# Designing a minibinder for a Micrococcus 2'-5' RNA ligase family protein

The target is a 2'-5' RNA ligase family protein from Micrococcus.

Target sequence: MPVDALELRLSAADDALVRDVWEALRAAGLPSQADHRSASNAPHVTLPSPAAPGGMITGDEAADAAAVVGPLLPAPLRVGGTVLFGRDRPTVAWLLEAQADLALAVERRAAQRDPTAFRPWIPHLSLARRVPRQDVGGVLAFVAPLTPREIVADRLLLWQPGPRTLTTLVAPSI

Starting binder sequence: QDYDEPPVTITADDVTYGFWLFYDKKTNVYWLDFIDDDDDDDDDVVLVFEGNATGDSVRARILIGGKWVRILITKDSVKVLN

Co-folded model of the target and the binder:
């Protein structure tokens, strides 16, 4: 079941950088996030979601997220390496490291909204999903020299897959 | 295939987990995937490379049993580093 998501989005420069990496993968004949056909397909970092019935994020919850996260943007996210999620056909992503103030604020908010769902936030940015086993080595080797040291998140969005709406909660400062 | 697939094990908190060790000879890349799929191992596998995934040895950490375990991967073994 698709669920609502809170997404950090990147500065224009880093959004373009990530899209270039996605396209380079696709152009090389490798699995890539660029193959994803959803209109909502964009570089992003998903915040921990509360475990709520139906997977909905209310207007009050979105406003709370904006109030907590907004003062901490723009935020640098150090790229700490590459991570594989899942079995058999993993997702290949960059592991990100948020500064302590952002990480604490995000994790504290998630824990308060659903204290029974204690899971550490593993901030990441996906490069390719459902990667066939025979391609994992190729993807990892290909992206290594293209990996930046840091990317900047400067906005927060609410994605609601049911109505297919994308709402800006925190806009970048001018 | 271009992969070497020796089985390896990692023990954390007295629980032993089995993995396939994959090696792609074309790219000199190592990674792990779970061998067994039982109810005790329903958690997603998360493998983080702490540098390049290539070379004679690769430093990584893996999330198993809710804990991060630091490991050193070579072409025929996996060692826990702490």
């Amino acid at each position: 079941m698709p669920v609502d998501a809170l997404e950090l989005r990147l500065s224009a420069a880093d959004d373009a950088l990530v899209r270039d990496v996605w396209e380079a993968l696709r152009a090389a004949g490798l699995p890539s996030q660029a193959d994803h056909r959803s209109a909502s397909n964009a570089p992003h970092v998903t915040l921990p979601s509360p475990a709520a019935p139906g997977g909905m994020i209310t207007g009050d919850e979105a406003a709370d997220a904006a109030a907590v996260v907004g003062p901490l943007l723009p935020a640098p996210l150090r790229v700490g390496g590459t991570v594989l999620f899942g079995r058999d056909r993993p997702t290949v992503a960059w592991l990100l490291e948020a500064q302590a103030d952002l990480a604490l604020a995000v994790e504290r908010r998630a824990a308060q909204r659903d204290p029974t769902a204690f899971r550490p936030w593993i901030p990441h940015l996906s490069l390719a999903r459902r990667v066939p086993r025979q391609d994992v080595g190729g993807v990892l080797a290909f992206v290594a020299p293209l990996t930046p040291r840091e990317i900047v998140a400067d906005r927060l969005l609410l994605w609601q897959p049911g109505p297919r709406t994308l709402t800006t909660l925190v806009a970048p400062s001018i | 295939q271009d992969y070497d697939e020796p089985p390896v094990t990692i023990t954390a908190d007295d629980v032993t987990y089995g993995f396939w060790l994959f090696y792609d000879k074309k790219t000199n890349v190592y990674w792990l995937d779970f061998i067994d799929d039982d109810d005790d191992d329903d958690d997603d596998v998360v493998l983080v490379f702490e540098g390049n995934a290539t070379g004679d040895s690769v430093r990584a950490r893996i999330l198993i049993g809710g804990k991060w375990v630091r490991i050193l991967i070579t072409k025929d073994s996996v060692k826990v580093l702490n």

All structures and binding changes described here come from computational prediction, not from measurement.

## 1. What does D41E do to the starting design?

Result: The mutation is predicted to be neutral, and the starting design remains the baseline. The binder's Asp41 sits in a loop and only grazes target Arg87. Glutamate keeps the charge and adds reach, but the variant cannot be placed reliably, so its contacts are unknown.

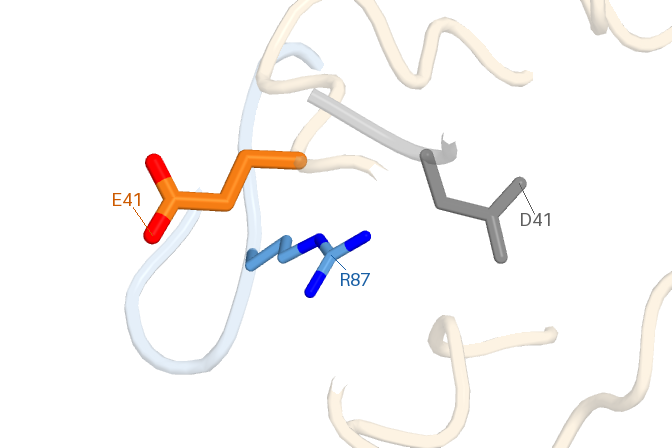
D41E near target Arg87, with the variant laid onto the earlier pose; the old side chain is gray, the new one orange and target residues blue. In every panel, a dashed line is a polar contact in that particular model; only those that persist from model to model count as bonds in the text.

## 2. How does D41Y fare at the same position?

Result: Computed binding stays about level, and the baseline is unchanged. The new tyrosine rests against target Arg87, but binder Trp68 loses its contact with target Ile122. The gain and loss may offset each other.

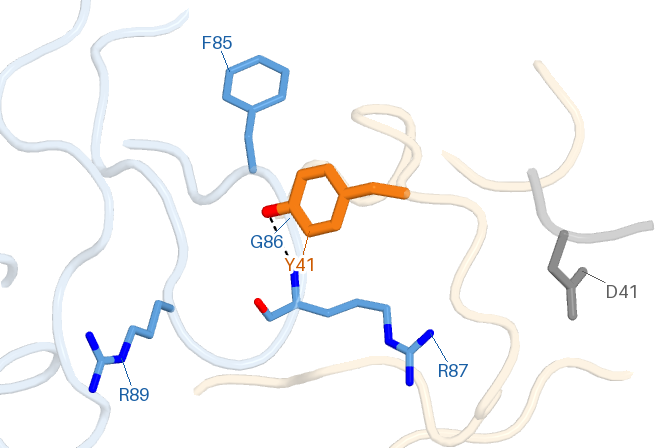
D41Y with target Phe85, Gly86, Arg87 and Arg89, the old binder laid onto the new pose.

## 3. What happens with L47K?

Result: The modelled interaction gets weaker, so Leu47 stays. This residue in the binder's fourth strand hydrogen-bonds backbone to backbone with target Leu84 and also packs against it. The lysine variant has no dependable pose, but a charge is probably a poor match for this hydrophobic neighbor.

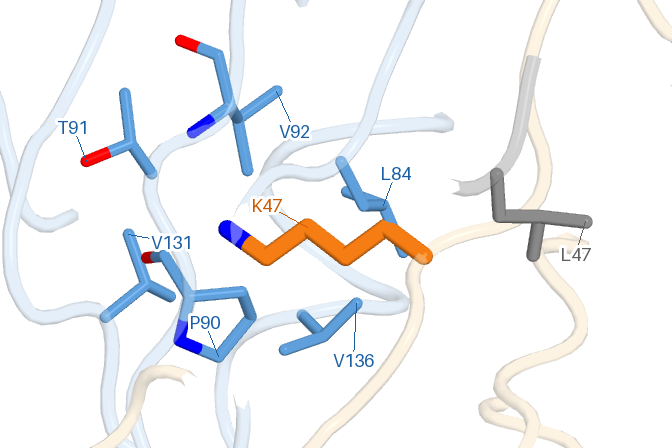
L47K laid onto the earlier pose, among target residues including Leu84, Val92 and Val136.

## 4. What is the effect of D36P?

Result: This mutation is predicted to be advantageous and enters the baseline. In a binder loop, Asp36 makes a backbone hydrogen bond to target Arg87, whereas proline packs against that arginine. Binder Tyr3 also gains contact with target Arg133. Proline restricts backbone motion and may steady this aspartate-rich loop.

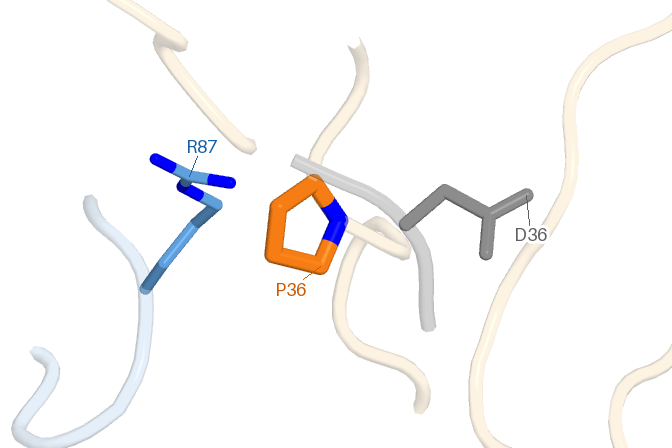
D36P beside target Arg87.

## 5. How do Y3H/R61M perform together?

Result: Computed binding goes down, and neither mutation is kept. The binder's loop residue Tyr3 lies against target Arg133, which the smaller histidine hardly reaches. On the fifth strand, Arg61 brushes target Leu95, while methionine finds no lasting contact. Either loss could be responsible.

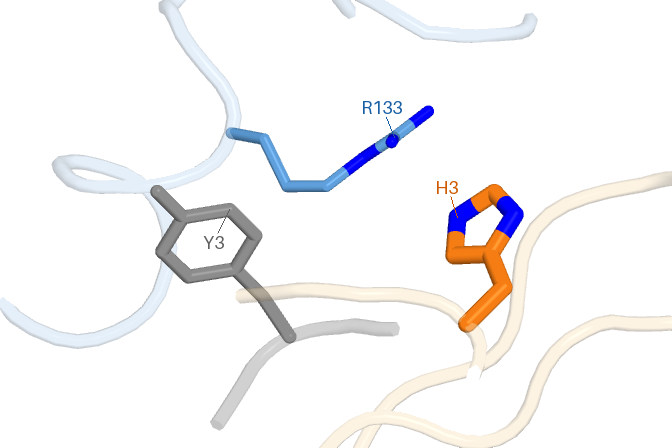
Y3H near target Arg133, with the old binder laid onto the new pose.

## 6. What follows from D33R?

Result: The modelled interface deteriorates sharply, and Asp33 is retained. From the binder's third strand, this aspartate packs against target Arg87 and hydrogen-bonds to the backbone of target Asp88, despite their like charges. Reversing the charge might seem to relieve that repulsion, yet no reliable pose emerges. Arginine may forfeit the hydrogen bond and be repelled by Arg87.

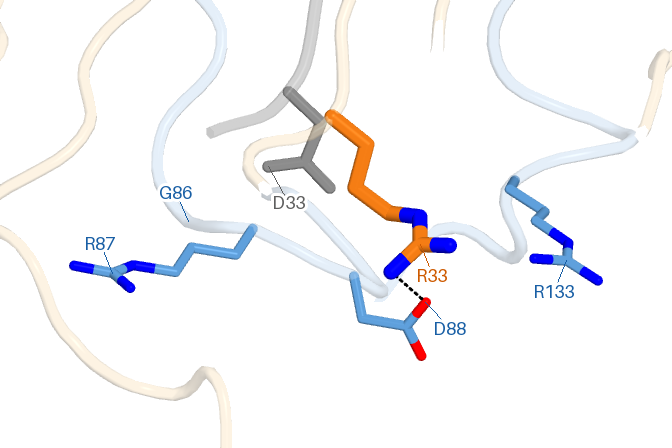
D33R with target Gly86, Arg87, Asp88 and Arg133.

## 7. How does the design respond to D24H?

Result: The mutation is predicted to be deleterious and is dropped. Asp24, on the binder's second strand, lies against Gly137 in a target helix. Glycine lets a partner come very close, so the larger histidine may not fit, though the variant's placement is too uncertain to confirm this.

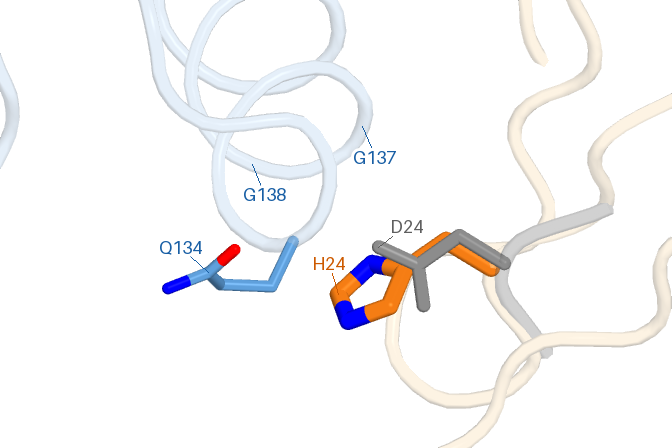
D24H with target Gln134, Gly137 and Gly138.

## 8. What does D44Y do?

Result: It is predicted to be tolerated without a gain, so the baseline stands. The binder's loop residue Asp44 forms a salt bridge with target Arg119, while tyrosine has no stable partner. Elsewhere, binder Leu63 meets target Ile122, and binder Trp68 shifts from Ile122 to Leu95. Binder Val45 and Phe49 lose their packing against target Arg87 and Thr82, respectively. The salt bridge appears dispensable, at least with this rearrangement.

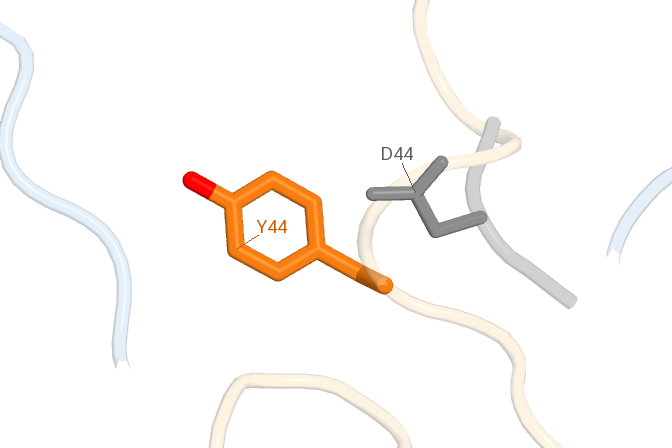
D44Y with the old binder laid onto the new pose, and no target residue close enough to draw.

## 9. What comes of combining V29F/L47I?

Result: Computed binding goes down steeply, and both mutations are discarded. Val29, on the binder's third strand, fits against target Gly137 and Leu140, while Leu47 pairs with target Leu84. The variant has no trustworthy pose. Phenylalanine may crowd the helix, or isoleucine's branching near the backbone may disturb the packing on Leu84; this step cannot separate the two.

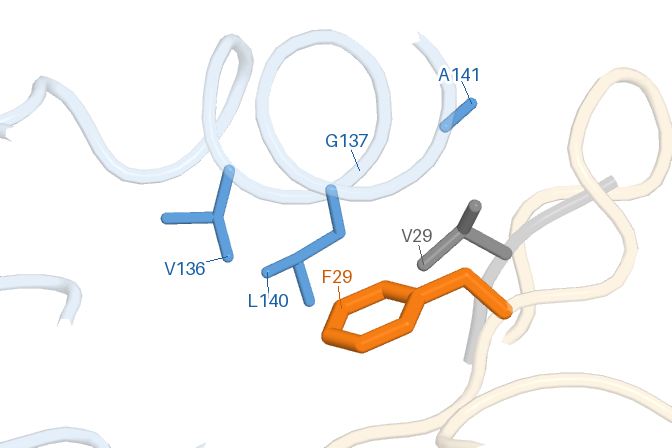
V29F with target Val136, Gly137, Leu140 and Ala141.

## 10. How does A12S/F49L compare with the baseline?

Result: The pair is predicted to be damaging and is not adopted. Position 12, on the binder's first strand, has no consistent target contact as either alanine or serine. On the fourth strand, Leu49 keeps Phe49's backbone hydrogen bond to target Thr82 and its contact with Leu140, but no longer packs against Thr82 or Leu84. Binder Trp31 gains contact with target Gly137. Losing the broad aromatic ring is the likelier cause, although A12S may contribute.

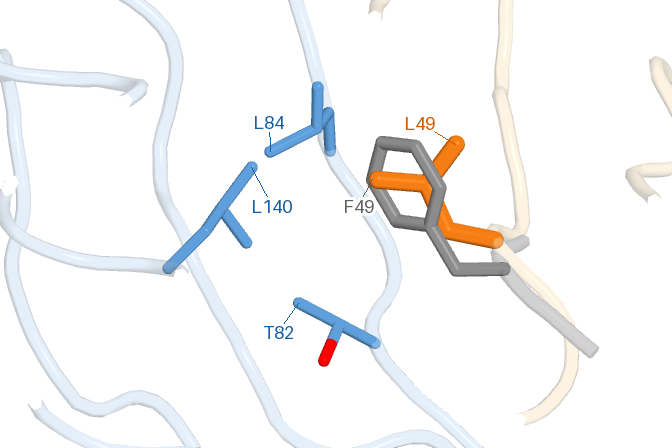
F49L with target Thr82, Leu84 and Leu140.

## 11. What changes with A53P?

Result: The modelled interface improves, and Pro53 joins Pro36 in the baseline. In this binder loop, alanine touches target Leu140, and proline reaches Ala144 as well. Binder Tyr3, Val45 and Phe49 lose their packing against target Arg133, Arg87 and Thr82, respectively. Wider nonpolar contact with the helix, perhaps helped by a stiffer loop, seems to outweigh those losses.

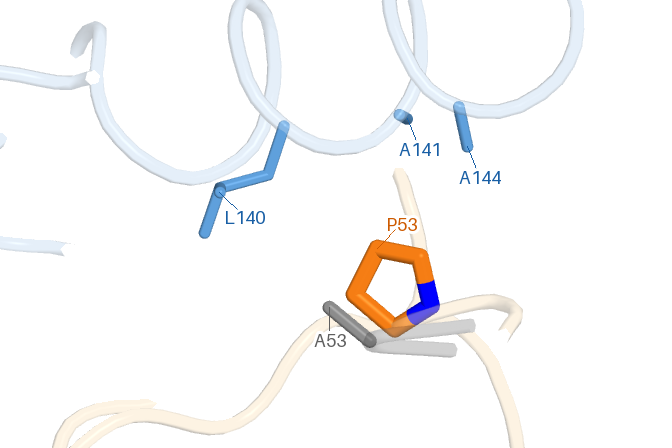
A53P with target Leu140, Ala141 and Ala144.

## 12. What is the outcome of L47I/F49R?

Result: The modelled interaction gets much weaker, leaving the baseline as it is. Binder Leu47 and Phe49 pair with the target's strand and between them cover its Leu84 and Leu140. No convincing pose is found for the variant. Arginine would bring charge into this hydrophobic patch, but L47I also features in the large drop at step 9, so either mutation could be at fault.

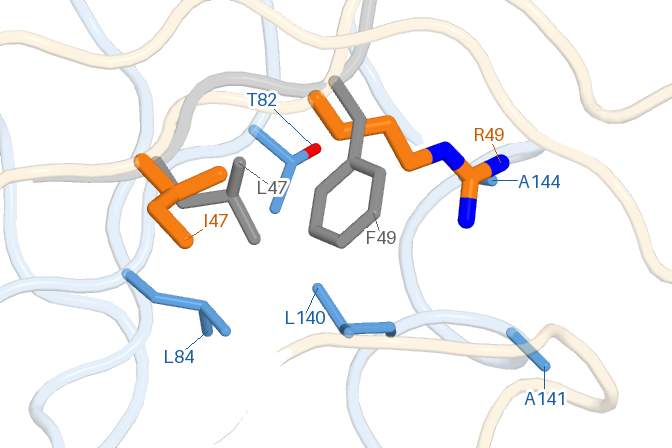
F49R and L47I laid onto the earlier pose, with target Thr82, Leu84, Leu140, Ala141 and Ala144.

## 13. How does the pair D33Y/F49L behave?

Result: It is predicted to be strongly deleterious, and neither mutation is carried forward. The variant's position on the target is uncertain. Tyrosine may disrupt binder Asp33's hydrogen bond to target Asp88, and leucine offers target Leu84 and Leu140 less surface than Phe49 does. This agrees with steps 6 and 10, without showing which mutation costs more.

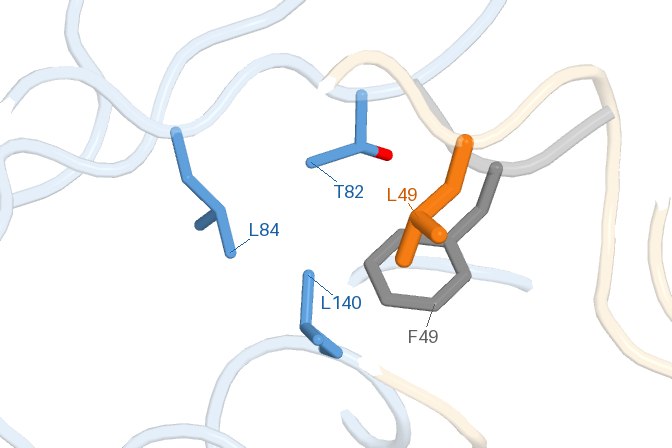
F49L with target Thr82, Leu84 and Leu140.

## 14. What does D2N bring?

Result: Computed binding goes up, and Asn2 becomes part of the baseline. The mutation removes a negative charge from the binder's N-terminal loop, where neither residue holds a contact with the target. Elsewhere, binder Asp24 gains a hydrogen bond to the backbone of target Gly138. That bond may help, but the contacts do not explain how D2N promotes it.

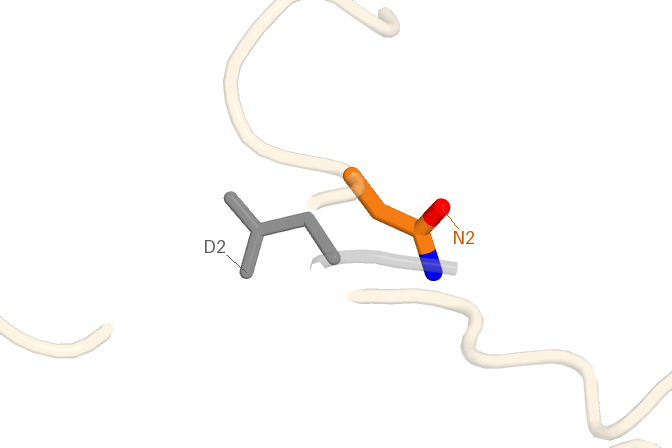
D2N with the old binder laid onto the new pose, and no target residue within drawing range.

## 15. What do V29I/F34R do in combination?

Result: They are predicted to be beneficial, and both are kept. On the binder's third strand, Ile29 preserves valine's contacts with target Gly137 and Leu140 and extends to Ala141. Further along, Phe34 packs against target Arg87, whereas Arg34 only skims it. Binder Asp33 again sits near the like charge of target Asp88. Fuller packing on the helix is a plausible source of the gain, but neither mutation is tested alone.

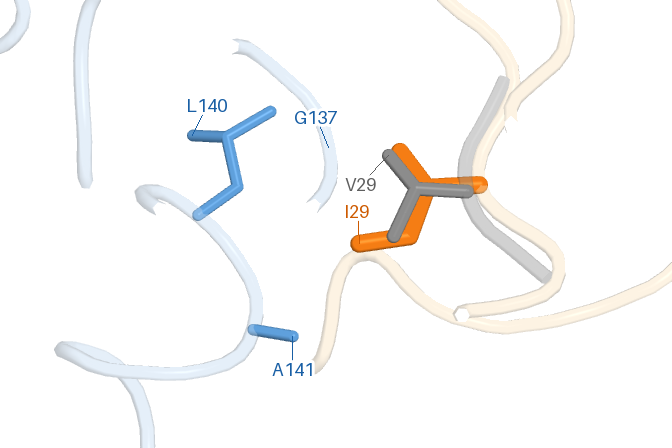
V29I with target Gly137, Leu140 and Ala141.

## 16. What happens with W31F?

Result: The modelled interface deteriorates greatly, so Trp31 stays. From the binder's third strand, tryptophan spans target Leu84, Arg133 and Val136, linking the target's strand and helix. The phenylalanine variant cannot be positioned with confidence. Its smaller ring probably fails to fill that space.

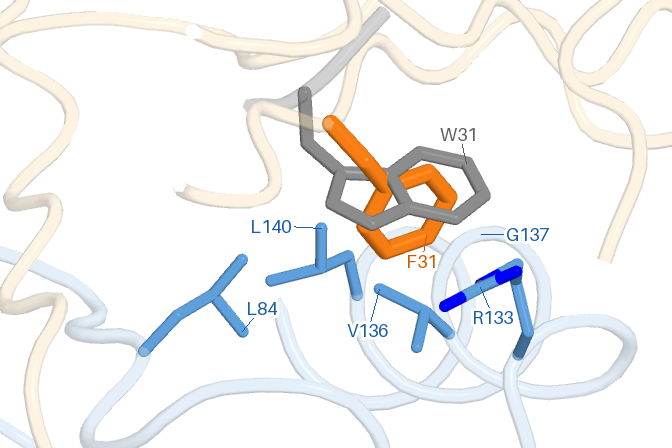
W31F laid onto the earlier pose, with target Leu84, Arg133, Val136, Gly137 and Leu140.

## Which design is best overall?

The design from step 15 is best, carrying D2N/V29I/F34R/D36P/A53P. It is predicted to bind far better than the starting design, and its interface is modelled with confidence.

Final binder sequence: QNYDEPPVTITADDVTYGFWLFYDKKTNIYWLDRIPDDDDDDDDVVLVFEGNPTGDSVRARILIGGKWVRILITKDSVKVLN

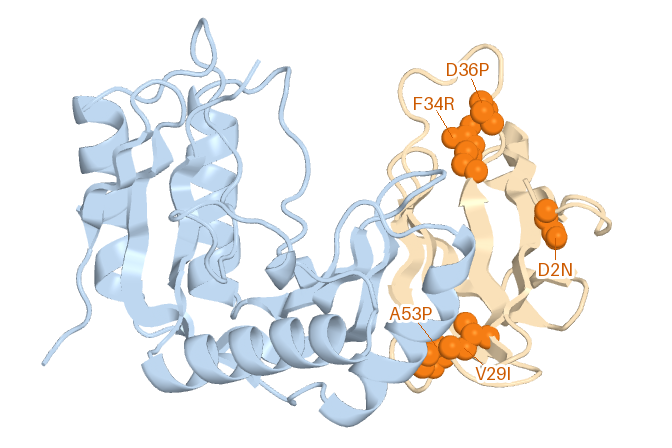
The final complex, with the target pale blue, the binder pale orange and the side chains that differ from the start as orange spheres.

## What does this target want from a binder?

The predictions favor a binder strand that pairs with the target's exposed strand, with Val45, Leu47 and Phe49 making backbone hydrogen bonds to target Gly86, Leu84 and Thr82. Hydrophobic side chains complete this contact: binder Val46 against Phe85, Val48 against Val83 and Leu95, and Leu47 against Leu84.

Against the target's helix, side-chain size appears to matter. The favored binder residues are the large Trp31 at Arg133 and Val136, aromatic Phe49 at Leu140, compact Asp24 at Gly137 and Gly138, and aliphatic Ile29 at Gly137, Leu140 and Ala141. At the target's Arg87 and Asp88 loop, the predictions favor keeping binder Asp33 and its hydrogen bond despite the nearby like charge. Proline suits binder loop positions 36 and 53, while positions 41 and 44 tolerate the substitutions tried.

The predictions argue against lysine at binder position 47, arginine at 33, histidine at 24 and a smaller ring at 31. Phenylalanine at 29, isoleucine at 47, tyrosine at 33, and leucine or arginine at 49 also call for caution, though the evidence against them comes only from paired mutations.